Scientist: This site on an SRPBCC domain-containing protein from Sporosarcina mixes aromatic and methionine side chains with charged and polar loops. A nanobody has to cover the greasy surfaces while giving polar groups partners in place of water. These are the chains.

Target: MKTNSKSILIKKDLETVWNAIANDEVFSIWYAPGSKWNIPIFKAGEQATFTLMPSSYNDLKKEESMTMKFTIKEVVQNQKISYYWDSNQILFSIELSSEPDGTRVEFNQEGFAYSLANLNAYLENQELPYS

Starting nanobody: QVQLVESGGGLVQPGGSLRLSCAASGFTISDYLMGWYRQAPGKQRELVARFLIDSTPYYADSVKGRFTISGDNAKNTVYLQMNSLKPEDTAVYYCNALEITIDPFRRGPQYWGQGTQVTVSS

The predicted pose of the binder on its target:
């Protein structure tokens, strides 16, 4: 059964949370440990790629990897990044908003609860719950 | 309804070539990890080749350099070009589709075709 959460509240300010998203090395750590985002330029129109590596969560063979290509649609400092999956033009986005007790991080669709939990653990300097 | 229909199998002499086709319906092949498996008599089904269309394919070591997987989005069809065939390539070949999710922690469902027989014999 799929996870239904689209968002998480992180007890950190907007800028701290944003810096963990707008850095492809850090993004790779929490989004999918062992796999890699490559985003050389965080700017609309630029290419982003995600390379999924073998893990206990997928059926990839030891020497197998799967690279998905995206085109960045929008980057708004401390607020939002969005990107199209090139193969089918599905839009993905991550938005930040301030709340009294922290920063809400929201994907535009369900299914990223594990990645969001990892982001929170990363920012709290804790062991990632899903790797 | 998801369906995969393989064709192109047959009898061929060693050193010969065959091209298998897998016509997909009920989904778009570009959203799936498309692959070919084979099962020889008395053996387990094994992965032969698999790819996300327009990405670098995976090939089993036993077929590298001889087999090529490719796809045609307009026909929603995946192919396996098999060159330099050997008797040990004799098997039923199955098309497989694994739905890709962008969620790195989830597998999508799998679908299988009915298979097509390839026999490599003098």
């Amino acid at each position: 059964m799929k996870t239904n959460s689209k968002s998480i509240l992180i007890k950190k300010d907007l800028e701290t949370v944003w810096n963990a998203i707008a850095n492809d090395e850090v993004f790779s750590i929490w989004y999918a440990p062992g796999s890699k985002w490559n985003i050389p330029i965080f700017k609309a129109g630029e290419q982003a790629t995600f390379t999924l590596m073998p893990s206990s969560y997928n059926d990839l063979k030891k020497e197998e990897s799967m690279t998905m290509k995206f085109t960045i649609k929008e980057v708004v400092q401390n607020q939002k990044i969005s990107y199209y999956w090139d193969s089918n033009q599905i839009l993905f986005s991550i938005e930040l908003s301030s709340e009294p007790d922290g920063t809400r991080v929201e994907f535009n669709q369900e299914g990223f609860a594990y990645s969001l939990a990892n982001l929170n653990a990363y920012l709290e300097n804790q062991e990632l719950p899903y790797s | 309804q998801v369906q995969l229909v393989e064709s192109g199998g047959g009898l061929v002499q060693p050193g010969g070539s065959l091209r298998l086709s897998c016509a997909a319906s009920g989904f778009t092949i570009s959203d799936y990890l498309m692959g070919w498996y084979r099962q020889a008599p008395g053996k387990q089904r094994e992965l032969v080749a698999r790819f996300l269309i327009d990405s670098t394919p995976y090939y089993a070591d036993s077929v590298k350099g001889r087999f090529t997987i490719s796809g045609d989005n307009a026909k929603n069809t995946v192919y396996l070009q098999m060159n330099s065939l050997k008797p040990e390539d004799t098997a039923v070949y199955y098309c497989n589709a694994l739905e890709i999710t962008i969620d790195p922690f989830r597998r999508g469902p799998q679908y299988w075709g009915q298979g097509t027989q390839v026999t490599v014999s003098s």

Colleague: Numbering runs sequentially along each chain, without an antibody scheme. All the structures and outcomes here are computed predictions, not measurements. In the starting model, the binder's CDR3 lies against the target's aromatic residues, CDR2 meets the target stretch from D59 to T67, and CDR1 reaches target N88.

Scientist: What does the binder mutation L52F do in CDR2?

Colleague: It is predicted to strengthen binding. Leucine touches target M66, whereas phenylalanine reaches M68 too, and binder D31 gains a hydrogen bond to target S87. The broad ring probably suits these flexible, nonpolar methionines. This design becomes the incumbent, the best so far and the base for further mutations.

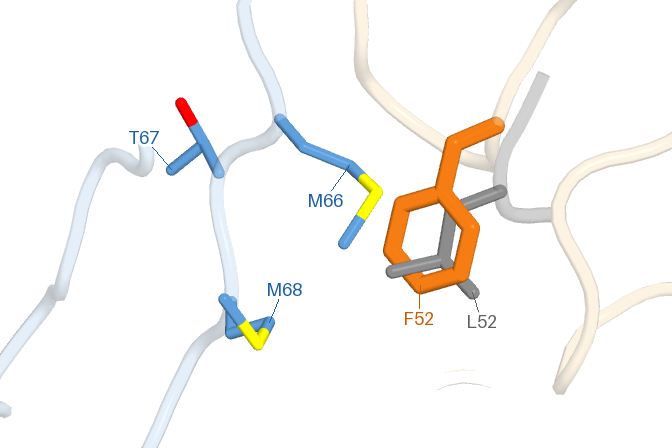
L52F beside target M66, T67 and M68, with the old side chain gray, the new one orange and the target's residues blue. In every panel, a dashed line is a polar contact in that particular model; a bond that most other predictions lack is treated as absent in the text.

Scientist: What about F52N+D103E, in CDR2 and CDR3?

Colleague: Predicted affinity falls sharply, and the binder cannot be placed reliably. In the incumbent, F52 covers the target methionines and D103 rests against target G111. Exchanging the ring for a small polar amide could be costly, but the longer acid may also matter.

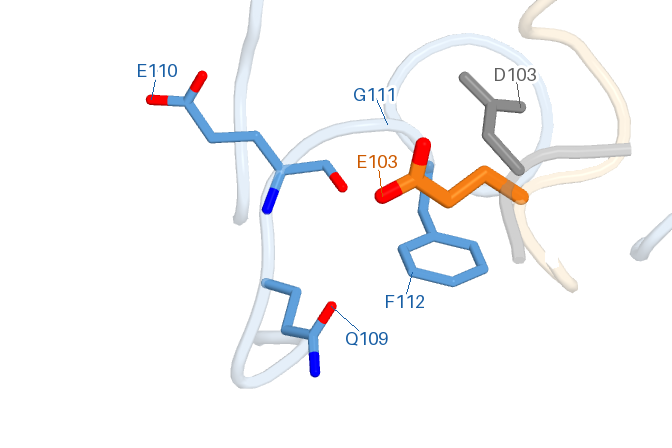
D103E with target Q109, E110, G111 and F112.

Scientist: How does L33I fare in CDR1?

Colleague: It ranks lower, so leucine stays. Either isomer touches target M66, and binder D54 even gains contact with target K69. The contacts don't explain the decline.

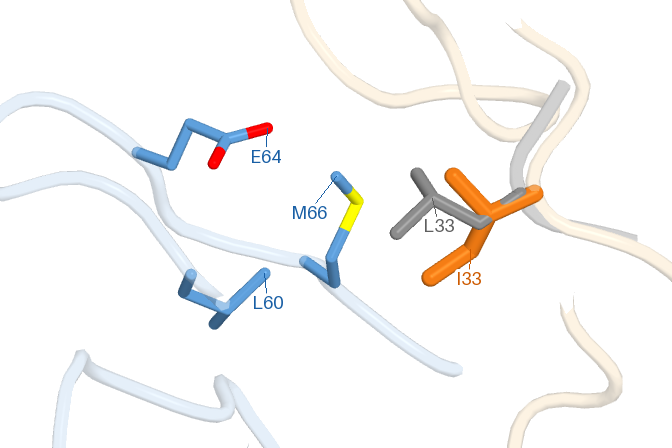
L33I near target L60, E64 and M66.

Scientist: And R50P+I102T, in CDR2 and CDR3?

Colleague: Predicted binding is far weaker, with no dependable model of the complex. The incumbent's R50 forms a salt bridge with target E64 and a hydrogen bond to the target D59 backbone, neither of which proline's side chain can supply. Binder I102 sits against target F92 and F112, where a polar threonine seems less suitable. Either mutation could be responsible.

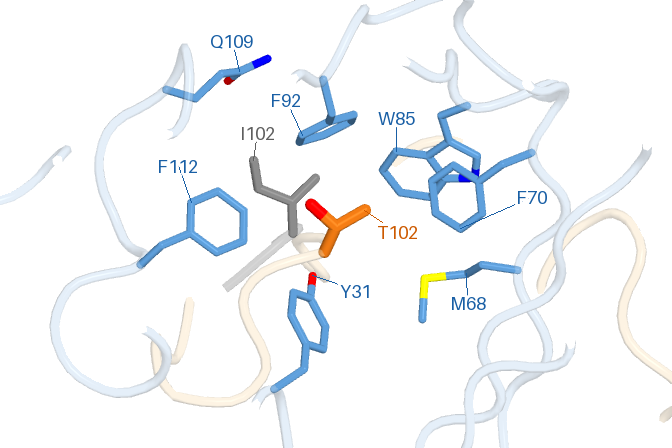
I102T among target Y31, F70, W85, F92 and F112.

Scientist: What happens with P104N alone, in CDR3?

Colleague: Predicted affinity falls. Proline lies against target Y31 and A32. Asparagine trades Y31 for target L52 and hydrogen-bonds to the target's S55, N58 and P33 backbone, while neighbouring CDR3 contacts rearrange. Perhaps those bonds fail to repay the cost of stripping water from an amide and losing proline's rigidity.

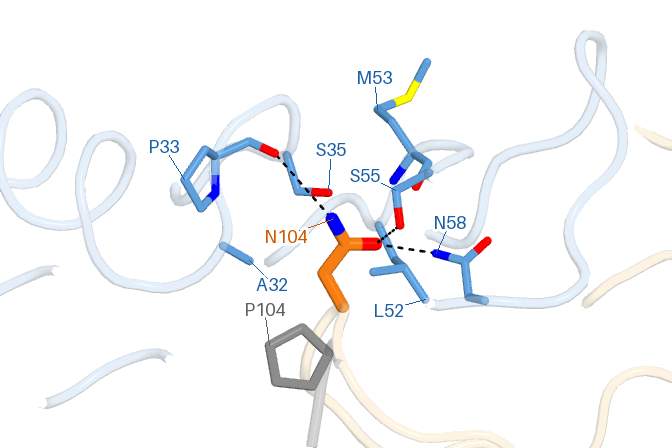
P104N with target A32, P33, L52, S55 and N58.

Scientist: Suppose the design carries Y58H+P104F, in CDR2 and CDR3.

Colleague: It ranks far lower. Binder Y58 spans target K61, E63 and E64, but the smaller histidine keeps only E64. Phenylalanine retains proline's partners. The salt bridge to target D59 passes from binder R107 to R50, and binder F52 gains target W85. Lost coverage or an altered loop shape might explain the result.

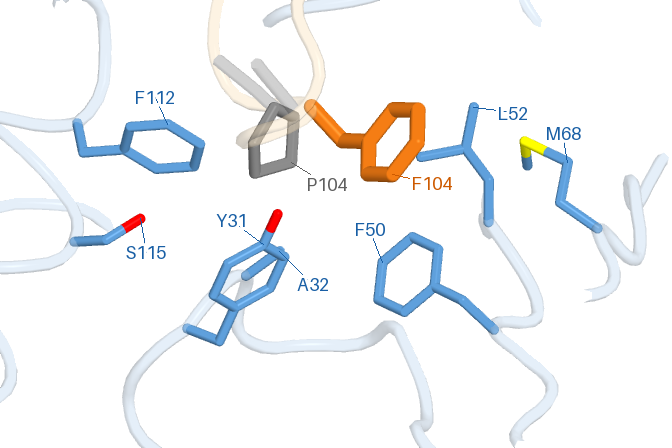
P104F near target Y31, A32, F50 and L52.

Scientist: What of S55T+F105I, in the same loops?

Colleague: The pair is predicted to weaken binding greatly. Binder S55 hydrogen-bonds to the backbone of target T67, while threonine only grazes that strand. At binder 105, isoleucine keeps target Y57 and Y114 and adds A32, but loses S115 and Y130. Both losses are plausible causes.

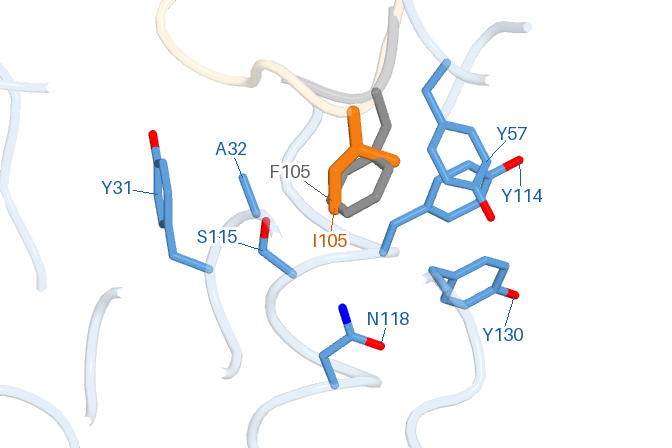
F105I with target A32, Y57, Y114, S115 and Y130.

Scientist: And S55D+P104K?

Colleague: Predicted affinity drops steeply, and the binder shifts position. Aspartate bonds to the target backbone at K69 instead of T67, while lysine leaves target Y31 and A32 and merely brushes L52. Despite some new contacts, binder F52 loses target M66, and binder D31 and R50 lose hydrogen bonds. A charge may be ill suited to proline's largely nonpolar niche, though this pair cannot isolate that.

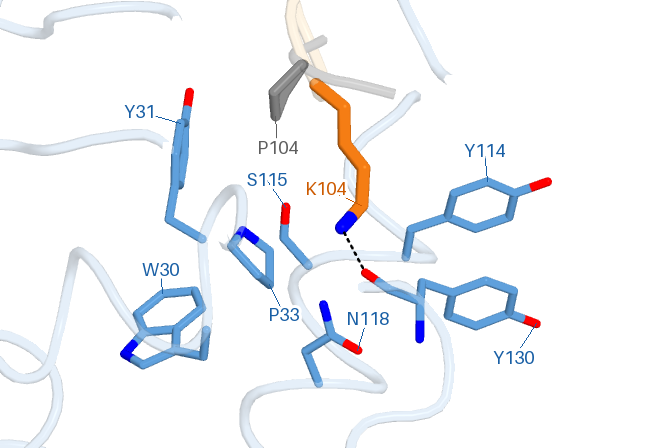
P104K with target W30, Y31, P33 and Y114.

Scientist: How about P104Y+F105Q?

Colleague: That ranks far below the incumbent. The tyrosine keeps target Y31 and A32, adds Y57, and hydrogen-bonds to target N118 and the Y130 backbone. Glutamine, however, finds no lasting partner where phenylalanine lay among the target tyrosines. The new bonds apparently cannot offset the combined loss of that ring and the proline.

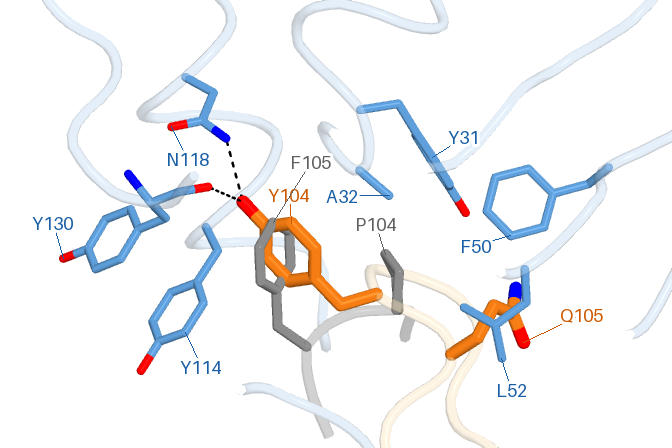
P104Y+F105Q with target Y31, A32, Y114, N118 and Y130.

Scientist: What does R50S+R106E do, in CDR2 and CDR3?

Colleague: Predicted binding is weaker. Serine hydrogen-bonds to target E64 but gives up arginine's salt bridge and its bond to the target D59 backbone. Binder 106 makes only marginal contact either way. Other contacts adjust, including a new bond from binder Q110 to target D59. Removing positive charge near an acidic loop is a likely cost.

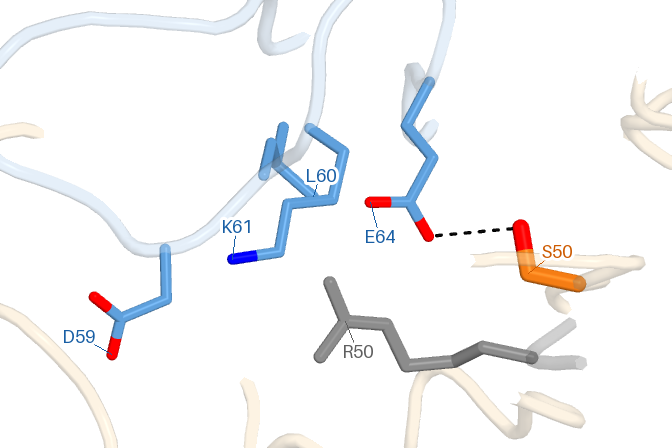
R50S beside target D59, L60, K61 and E64.

Scientist: And D31V in CDR1?

Colleague: Predicted affinity is essentially unchanged, so the incumbent stays. Aspartate's hydrogen bond to target S87 gives way to valine's packing against target W85, S87 and N88, seemingly an even trade.

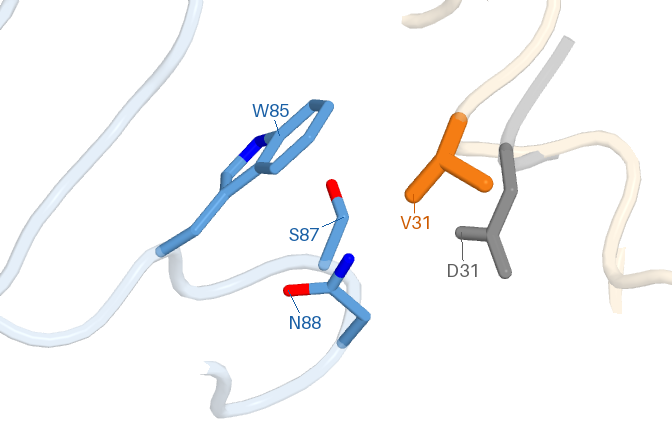
D31V beside target W85, S87 and N88.

Scientist: What comes of L33R+F105Y?

Colleague: Predicted affinity rises, and both mutations join the incumbent. Arginine preserves leucine's contact with target M66 and adds a salt bridge to target D59, which binder R50 now also pairs with. Tyrosine loses target S115 but stays among Y57, Y114 and Y130, and hydrogen-bonds to target N118 and the Y130 backbone. Binder D54 and P104 also pick up target K69 and F50, respectively. Each mutation adds polar bonding while largely preserving packing, so neither earns the credit alone.

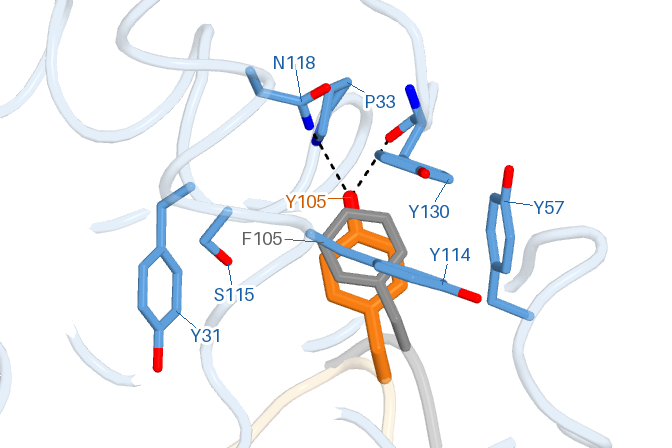
F105Y among target Y57, Y114, S115, N118 and Y130.

Scientist: From there, what about R50K+S55V?

Colleague: It ranks much lower, and no trustworthy pose emerges. Lysine keeps the charge but may not reproduce arginine's bonding to target D59 and E64. Valine lacks the hydroxyl that serine offers the target T67 backbone. Either could matter.

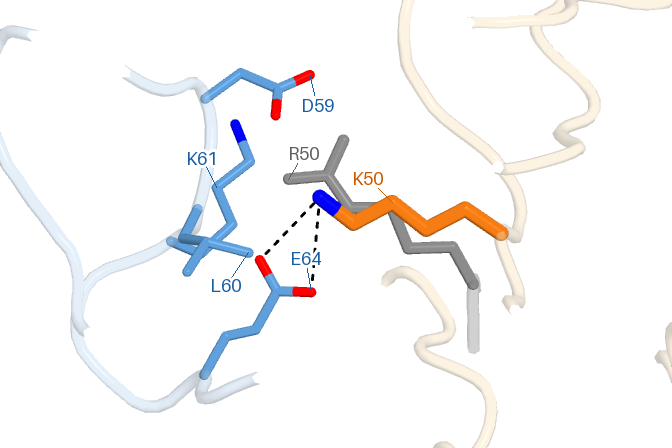
R50K near target D59, K61 and E64.

Scientist: And D54N+S55G, both in CDR2?

Colleague: Predicted binding is much weaker, again with the binder's placement uncertain. The mutations remove a negative charge beside target K69 and the hydroxyl facing target T67. Glycine might also loosen the loop.

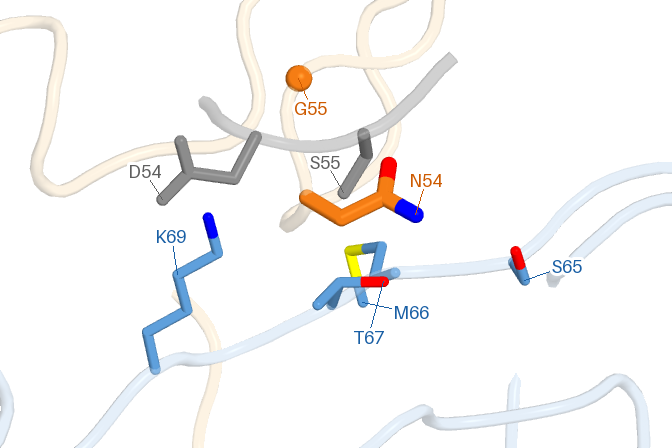
D54N+S55G laid onto the incumbent's pose, with target S65, M66, T67 and K69.

Scientist: How does S55I+I102V compare?

Colleague: Predicted affinity falls a long way. Isoleucine at 55 touches target M66 but loses the bond to T67. Valine keeps the backbone bond to target Y31 and the packing against F70, F92 and F112, adding W85. Binder D31, F52 and D54 lose packing too. That pattern suggests trouble around CDR2 without clearing the valine.

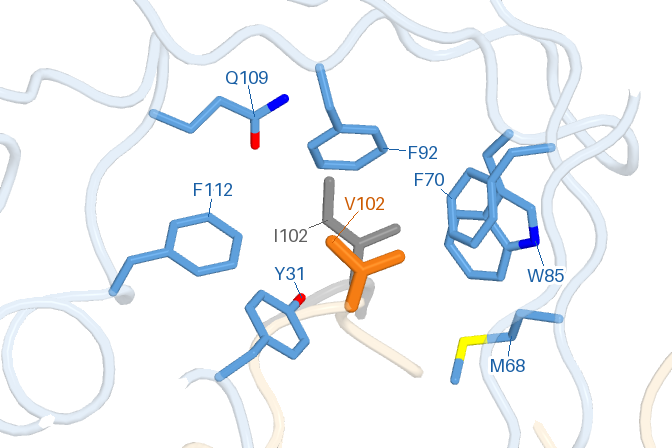
I102V among target Y31, F70, W85, F92 and F112.

Scientist: What about I102P+Y105I?

Colleague: Together they are predicted to weaken binding severely. Proline keeps the backbone bond to target Y31 but exchanges F112 for W85. Isoleucine at 105 retains target Y57 and Y114 while losing Y130 and tyrosine's hydrogen bonds. Being hydrophobic seems insufficient without the matching shape and reach.

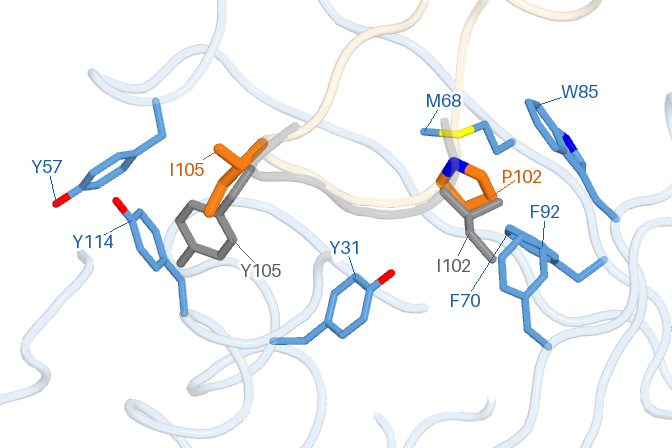
I102P+Y105I with target Y31, Y57, F70, W85, F92 and Y114.

Scientist: And D31T+T101S, in CDR1 and CDR3?

Colleague: This design ranks higher and becomes the incumbent. Threonine at 31 replaces aspartate's hydrogen bonds to target S87 and N88 with packing across W85, S87 and N88. Binder 101 only skims the target before and after, but nearby I100 gains target M68, binder D103 leaves target G111 and bonds to the F112 backbone, and binder Y105 gains target A32. Since valine at 31 packs similarly without benefit, serine may help CDR3 settle, but no design isolates it.

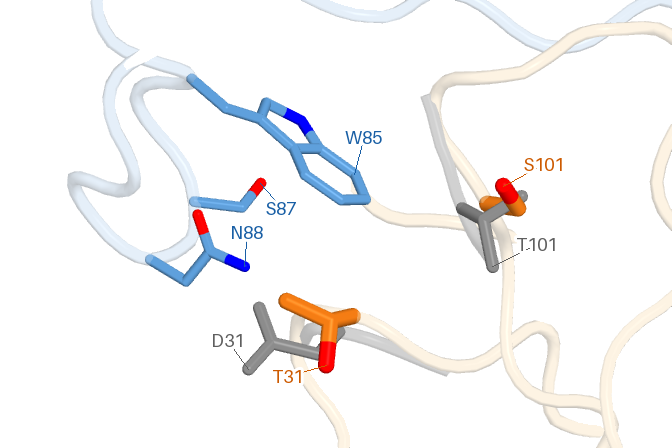
D31T+T101S with target W85, S87 and N88.

Scientist: What does S30G+T56S do, in CDR1 and CDR2?

Colleague: It ranks about level, and neither mutation is kept. Binder 30 hardly reaches target S87 in either form, and binder 56 has no persistent contact, which fits the lack of effect.

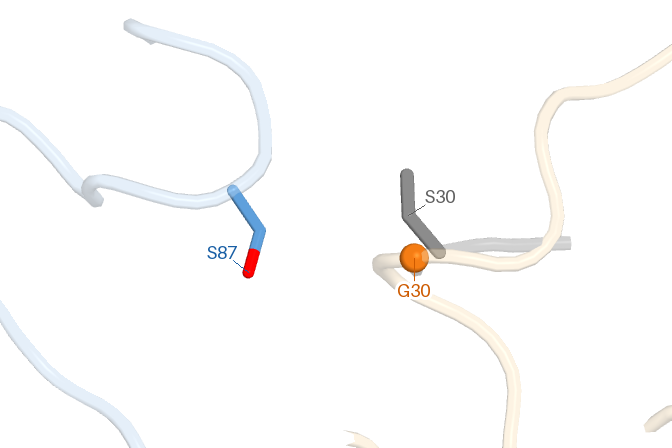
S30G near target S87.

Scientist: Which design is best overall?

Colleague: The one carrying D31T+L33R+L52F+T101S+F105Y. Its predicted binding is far stronger than the starting nanobody's, and its interface is modelled with confidence.

Final nanobody: QVQLVESGGGLVQPGGSLRLSCAASGFTISTYRMGWYRQAPGKQRELVARFFIDSTPYYADSVKGRFTISGDNAKNTVYLQMNSLKPEDTAVYYCNALEISIDPYRRGPQYWGQGTQVTVSS

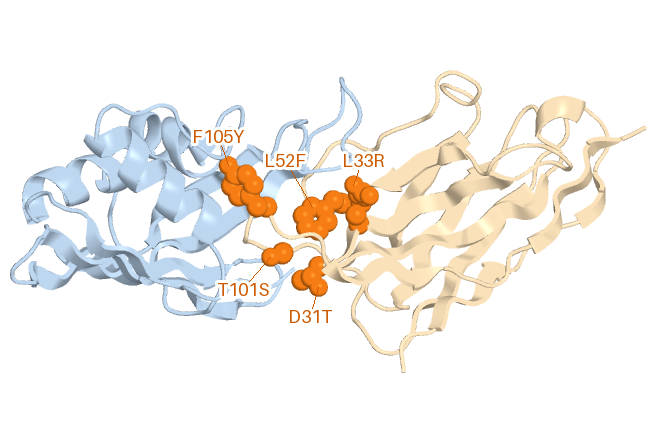
The whole final complex, with the target pale blue, the binder pale orange and the side chains that differ from the start as orange spheres.

Scientist: So what does this target want from a binder?

Colleague: The predictions favor a CDR3 shaped to the target's aromatic surface. Binder I100 covers target M66, M68 and W85, while binder I102 sits among target F70, Y83, F92 and F112, with its backbone bonded to Y31. A compact proline suits position 104. At 105 they favor an aromatic ring among the target tyrosines, with tyrosine also able to bond to target N118.

Around target M66, they favor phenylalanine over leucine at binder 52. The best design meets the target's acidic D59 and E64 with arginines at 33, 50 and 107, lays binder Y58 across target K61 and E64, and offers a small serine at 55 to the target T67 backbone. Binder 31 accepts either hydrogen bonding or packing, with threonine favored alongside serine at 101, and binder 30 and 56 appear tolerant.

The predictions argue against removing positive charge near the acidic loop, giving up the rings at 52, 58 or 105, or replacing binder S55, I102 or P104, though most of that evidence comes from paired mutations. They also caution against assuming that a similar side chain is harmless, or that extra hydrogen bonds are enough. New polar bonds are favored where the existing packing survives.